User: What chemical problem does this site on the Burkholderiales copper-binding protein pose for a nanobody?

Target: MPTAAAAAAATEPARNSLPWAEAEVRRVDAAAGKISLKHGDIKNLDMPPMTMVFQLRDKALLGNLKAGDRVRFTADKVNGSYTVVDIQPLP

Starting nanobody: QVQLQESGGGLVQPGGSLRLSCAASGSKVRYAEMGWYRQAPGKQRELVAAINYRHFKDYADSVKGRFTISRDNAKNTVYLQMNSLKPEDTAVYYCTADDDKSDREYWGQGTQVTVSS

Predicted structure:
Amino acid sequence: MPTAAAAAAATEPARNSLPWAEAEVRRVDAAAGKISLKHGDIKNLDMPPMTMVFQLRDKALLGNLKAGDRVRFTADKVNGSYTVVDIQPLP
Amino acid sequence: QVQLQESGGGLVQPGGSLRLSCAASGSKVRYAEMGWYRQAPGKQRELVAAINYRHFKDYADSVKGRFTISRDNAKNTVYLQMNSLKPEDTAVYYCTADDDKSDREYWGQGTQVTVSS
């Protein structure tokens, strides 16, 4: 997450780190690879807090997540679909 | 108390169209995510389409391009326009609302859609 490198280095391979957002899992659709999240701000998408359905980039990201879990996640718009790129439980 | 009332189901030929409506009474779910699930005999129920109060939409892959979800926030009503219907779309369609403020999920009684020659 450090942005200090943004002022200094332009030649290294781009590290495309998406900002983390927090959410509560509202529901999981494992068969379709989708998850409904009550999320906070998602900075890279200019999204305010809301609840919406995301596609998971990989169904394996679901792990043991269930409704009610608190998570942190990253998201991006991939081929027109809002997509969870990474997601992890919060302690 | 919130109640969801579906309407618009029926029998239609392949290639035909139907428009489902779901009106929420009691109006406590104005910010809820709303949507449609369907369940065919012997199958698990599946999400068909969802829409939030900011009009972000999601669709099952099997219906993309054929179905359109929309929402009238003033009437607390969601609609599902179903075009180019196929026999595989035959199912009971349930309206749902997820009210994260009360931590409650609401379901309608279901409306039958049958696509058959």

Reply: The site is mostly strands, with arginines and lysines beside a greasy, methionine-rich patch, so a binder faces both charge and exposed nonpolar surface. Every structure and binding change here is predicted, not measured. Numbering is sequential along each chain, with no antibody scheme.

User: Taking the starting nanobody as the baseline, does F56G/D99N weaken binding?

Reply: Yes, greatly, in the prediction, and no reliable pose emerges. F56 in CDR2 lies against target M47, M50, M52 and Y82, while D99 only grazes target R26. Losing the ring is the likelier cause, though this step cannot separate the two.

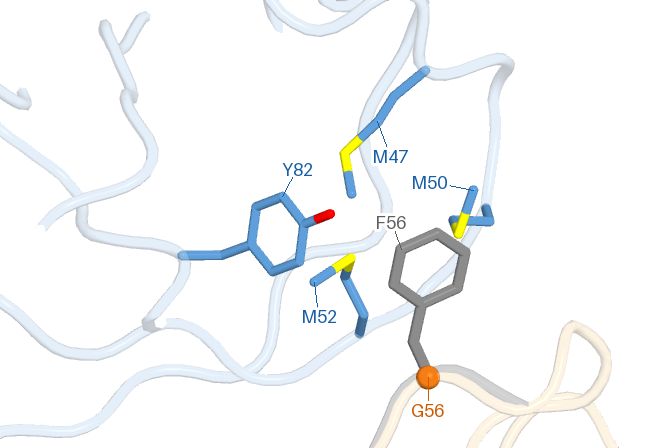
F56G overlaid on the earlier pose by target M47, M50, M52 and Y82, with the old side chain gray, the new orange and target residues blue. Each close-up shows one of several predicted models, with close polar atoms joined by dashes; the discussion ignores those that don't recur across predictions.

User: Is E33Y a downgrade?

Reply: Yes, a predicted downgrade. In CDR1, E33 forms a salt bridge with target R27 and hydrogen-bonds to target S36. Tyrosine trades these for packing on target T51, M52 and V53, apparently a poor exchange.

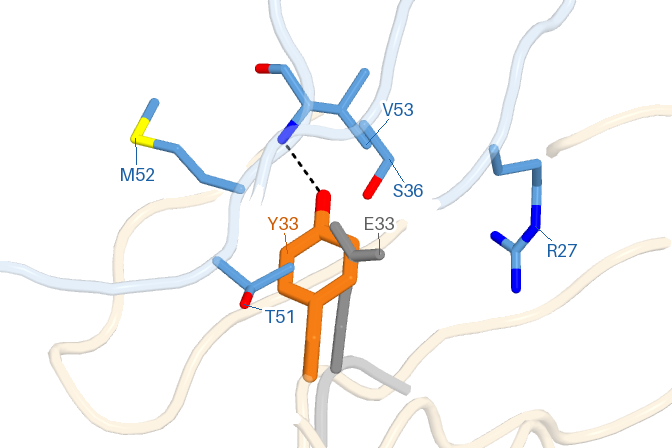
E33Y with target R27, S36, T51, M52 and V53.

User: How does R54P/Y59W compare with the baseline?

Reply: Its predicted binding falls far short, with no dependable pose. In CDR2, R54 rests on target M50, and Y59's backbone hydrogen-bonds to target K34. Proline may distort the loop, or tryptophan may crowd it.

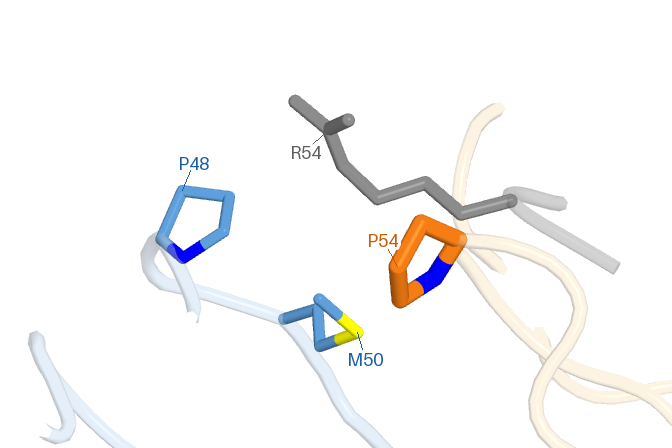
R54P overlaid on the earlier pose, with target P48 and M50.

User: Does N52E/D100E outperform the baseline?

Reply: No, it is predicted to do far worse, and its placement is uncertain. N52 hydrogen-bonds to the backbone of target T51, and D100 in CDR3 also bonds to that threonine. Longer side chains could disrupt either contact.

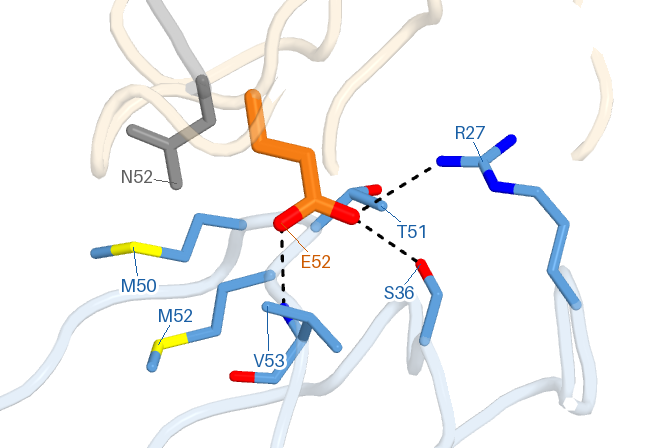
N52E with target R27, S36 and T51 to V53.

User: Does E33D/R54Y weaken binding?

Reply: Yes, sharply, by prediction, leaving no trustworthy pose. Aspartate shortens the acid that reaches target R27, and tyrosine replaces the arginine on target M50. Either could be responsible.

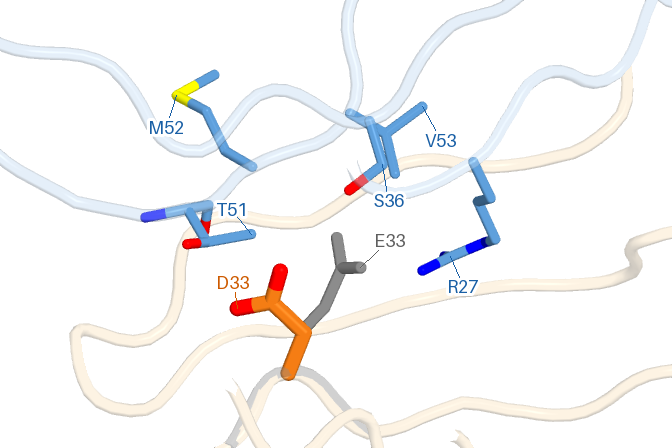
E33D overlaid on the earlier pose, with target R27, S36 and V53.

User: Is R54Y alone a downgrade?

Reply: No, it is a large predicted upgrade and becomes the baseline. The ring packs on target P48 as well as M50, plausibly suiting that nonpolar surface better than a charged arginine. Binder D58 gains a salt bridge to target R27, while E33 loses its hydrogen bonds. This implicates E33D in the previous step.

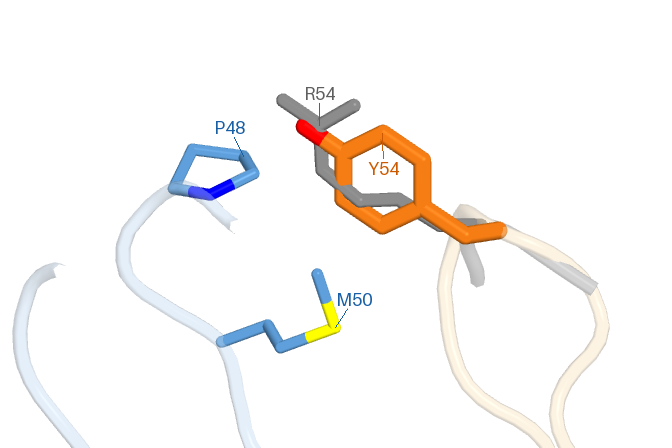
R54Y with target P48 and M50.

User: How does F56S compare with this new baseline?

Reply: It falls short in predicted affinity. Of phenylalanine's four target partners, serine keeps only M52, and binder Y54 slips off target P48. The patch seems to need a larger nonpolar group.

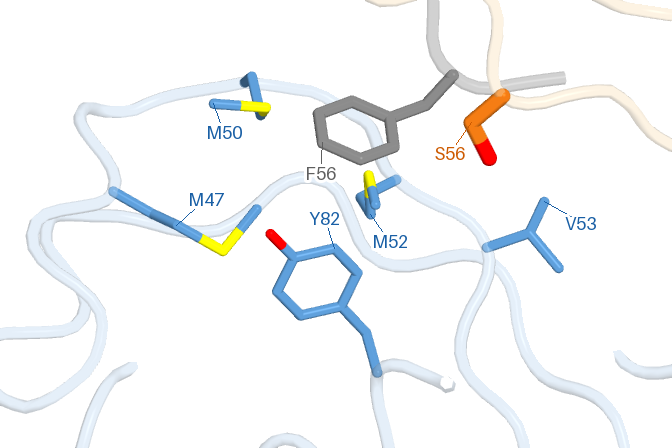
F56S with target M47, M50, M52 and Y82.

User: Does E33T/D103H outperform the baseline?

Reply: No, it badly underperforms in the prediction, without a credible pose. Two acids go together: E33, paired with target R27, and CDR3's D103, beside target E24 and R26. Their effects cannot be separated.

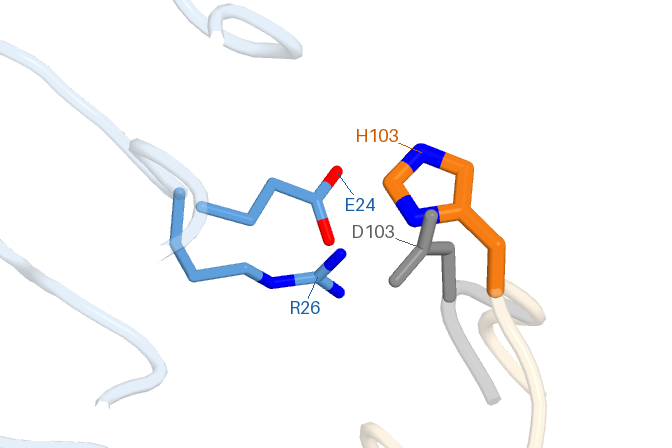
D103H overlaid on the earlier pose, with target E24 and R26.

User: Does D100T/D103S weaken binding?

Reply: No, predicted binding looks unaffected, and the baseline stays. Position 100 only brushes target K38 either way. S103 swaps a like-charge encounter with target E24 for a hydrogen bond but loses the backbone bond to target R26, so the changes may cancel.

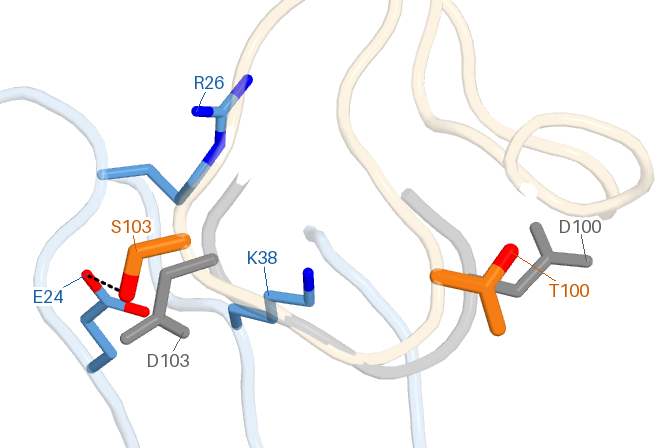
D100T/D103S with target E24, R26 and K38.

User: Is E33W/D98Q a downgrade?

Reply: Yes, a steep predicted one, with no convincing pose. E33 and CDR3's D98 both contact target T51. Tryptophan may be too bulky there, and removing two acids may hurt near the target's arginines.

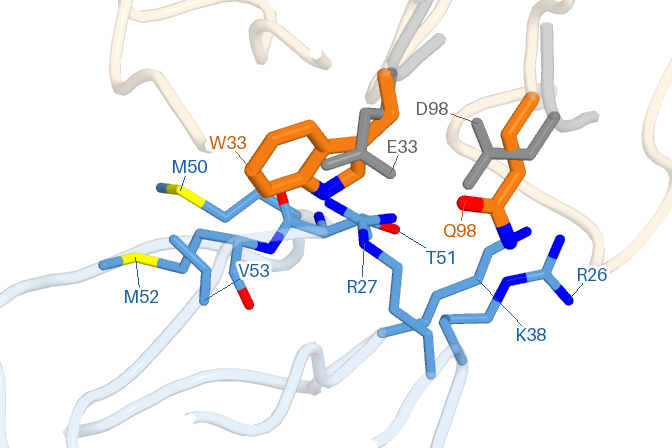
E33W/D98Q overlaid on the earlier pose, with target R26, R27 and T51.

User: How does D58N compare?

Reply: Its computed affinity falls far below the baseline's. D58 in CDR2 forms salt bridges with target R27 and K34. Asparagine, similar in size but neutral, offers hydrogen bonds to target K34 and the V53 backbone instead, which suggests that the charge matters.

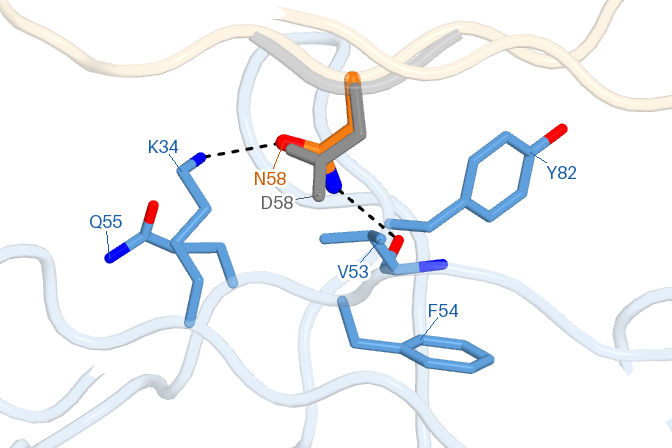
D58N with target K34 and V53, the old binder laid onto the new pose.

User: Does D58F/D103Y outperform the baseline?

Reply: No, it is predicted to bind much more weakly. The pose shifts: F58 abandons aspartate's salt bridges for target M47, M50 and Y82, while Y103 lies against target E24 and R26. Binder F56 loses target M52, so the added packing seems to displace existing contacts.

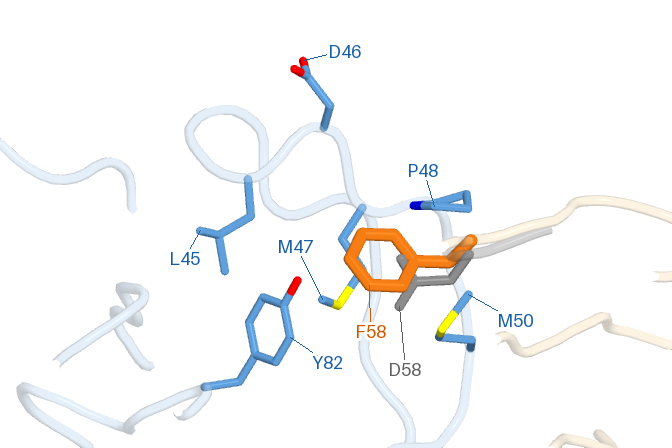
D58F with target M47, M50 and Y82, the old binder laid onto the new pose.

User: Does S102A weaken binding?

Reply: No, the prediction is essentially unchanged, so the baseline stands. This CDR3 position loses its backbone hydrogen bond to target K38, while binder D98 gains a salt bridge to target R26. The loop appears able to exchange contacts.

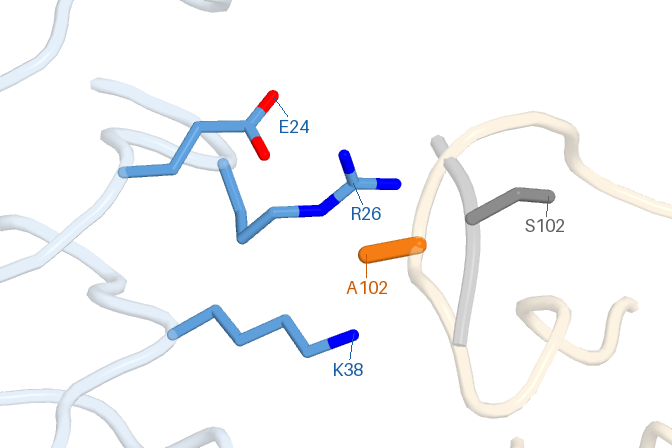
S102A with target E24, R26 and K38, the old binder laid onto the new pose.

User: Is E33D/S102L a downgrade?

Reply: Yes, a severe predicted downgrade, with the pose unresolved. Leucine adds bulk near target K38, and aspartate shortens the reach toward target R27. The earlier E33D result makes aspartate a suspect, without clearing leucine.

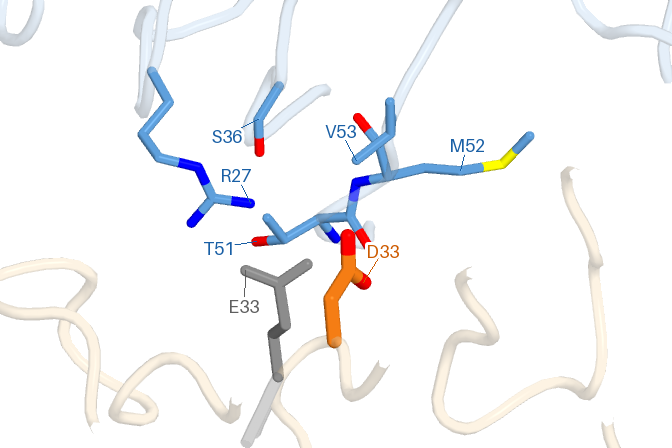
E33D with target R27, S36 and T51 to V53.

User: How does Y54E/D58W compare?

Reply: It falls far short in modelled affinity, and the pose moves. E54 hardly reaches target M50, where tyrosine covers both P48 and M50. W58 lies on target K34 and V53 without aspartate's salt bridges. Both losses probably contribute.

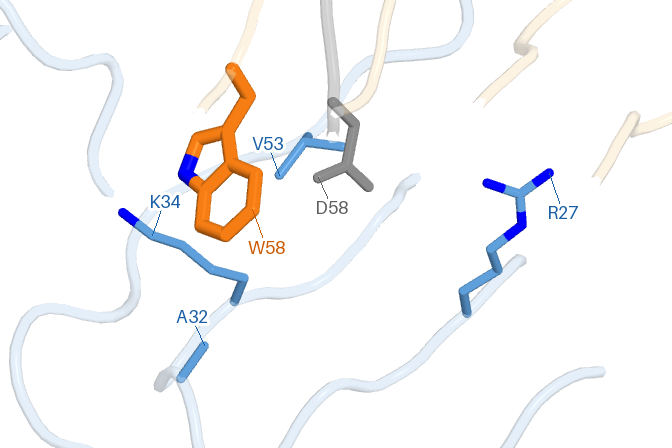
D58W with target R27, A32, K34 and V53.

User: Does A50D outperform the baseline?

Reply: No, it is predicted to do much worse. In CDR2, alanine just skims target R27, whereas aspartate forms a salt bridge with it. However, binder D58 loses its own bridge to that arginine, and Y54 leaves target P48. A third acid near E33 and D58 may simply compete with them.

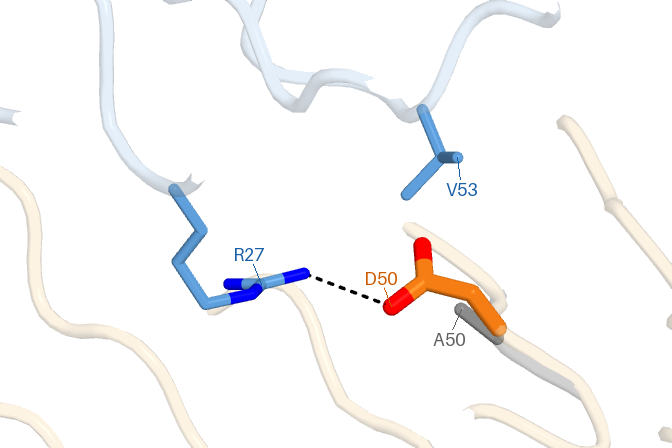
A50D with target R27 and V53, the old binder laid onto the new pose.

User: Does F56P/D99E weaken binding?

Reply: Yes, heavily, by prediction, and no firm pose results. Proline removes the ring from the target's methionine patch and constrains the backbone, a likely cause given F56S. Replacing D99, whose backbone bonds to target K38, may also matter.

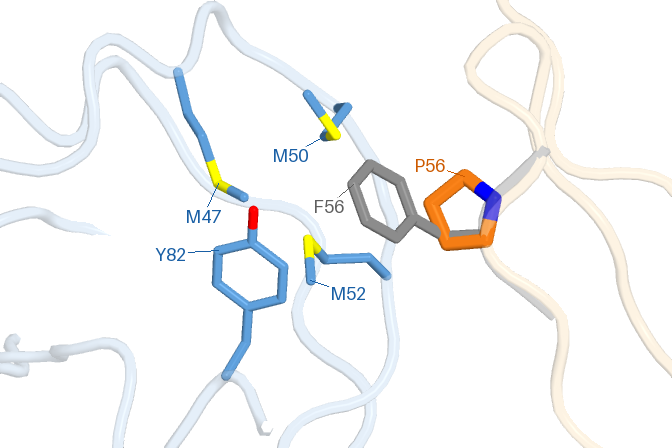
F56P overlaid on the earlier pose, with target M47, M50, M52 and Y82.

User: Is E33L/Y53D a downgrade?

Reply: No, it is a predicted upgrade and becomes the baseline. L33 gives up the salt bridge to target R27 and packs on target T51 and V53. Framework Y37 now hydrogen-bonds to target R27 and D29, although binder D58 loses its R27 bridge. Binder position 53 has no persistent contact before or after. Leucine may fit this surface well, but neither substitution is tested alone.

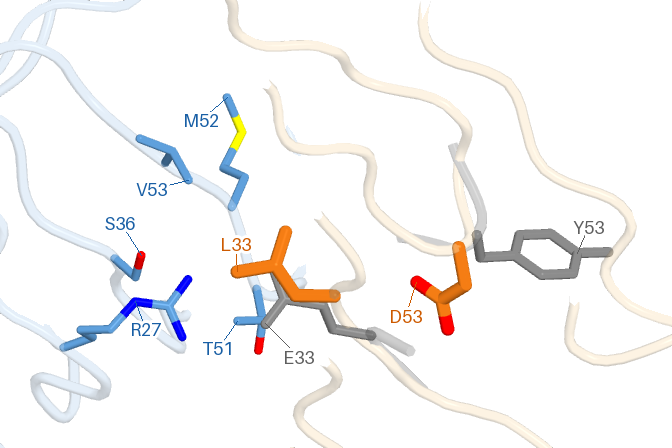
E33L/Y53D with target R27, S36, T51, M52 and V53.

User: Which design is best overall?

Reply: That one, carrying E33L/Y53D/R54Y. It has a confidently modelled interface and is predicted to bind far better than the starting nanobody.

Final nanobody: QVQLQESGGGLVQPGGSLRLSCAASGSKVRYALMGWYRQAPGKQRELVAAINDYHFKDYADSVKGRFTISRDNAKNTVYLQMNSLKPEDTAVYYCTADDDKSDREYWGQGTQVTVSS

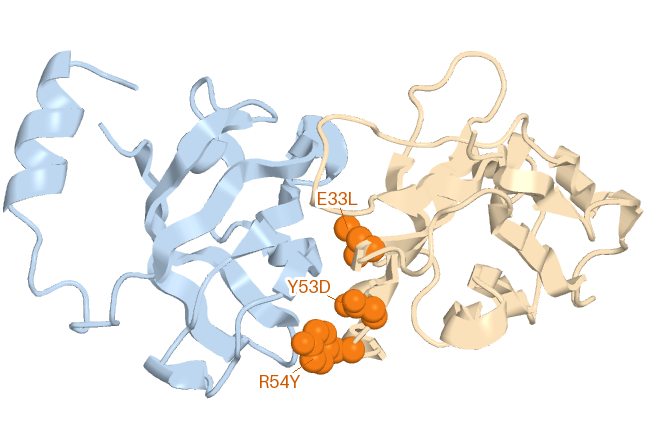
The final complex, with the target pale blue, the binder pale orange and side chains that differ from the start as orange spheres.

User: What does this target want from a binder?

Reply: The predictions favor aromatic side chains on the target's methionine patch, with binder Y54 on M50 and F56 across M47, M50, M52 and Y82. They also favor an acid at binder 58, paired with target K34. At binder 33, leucine against target T51 and V53 does well alongside D53, so an acid there is not essential. In the final model, binder Y37 and E105 engage target R27, and D98 pairs with target R26.

Binder positions 100, 102 and 103 tolerate the small neutral side chains tried. The predictions argue against losing the ring at binder 56, neutralizing 58, putting aspartate or a bulky aromatic at 33, or adding an acid at 50, even though it makes a new salt bridge.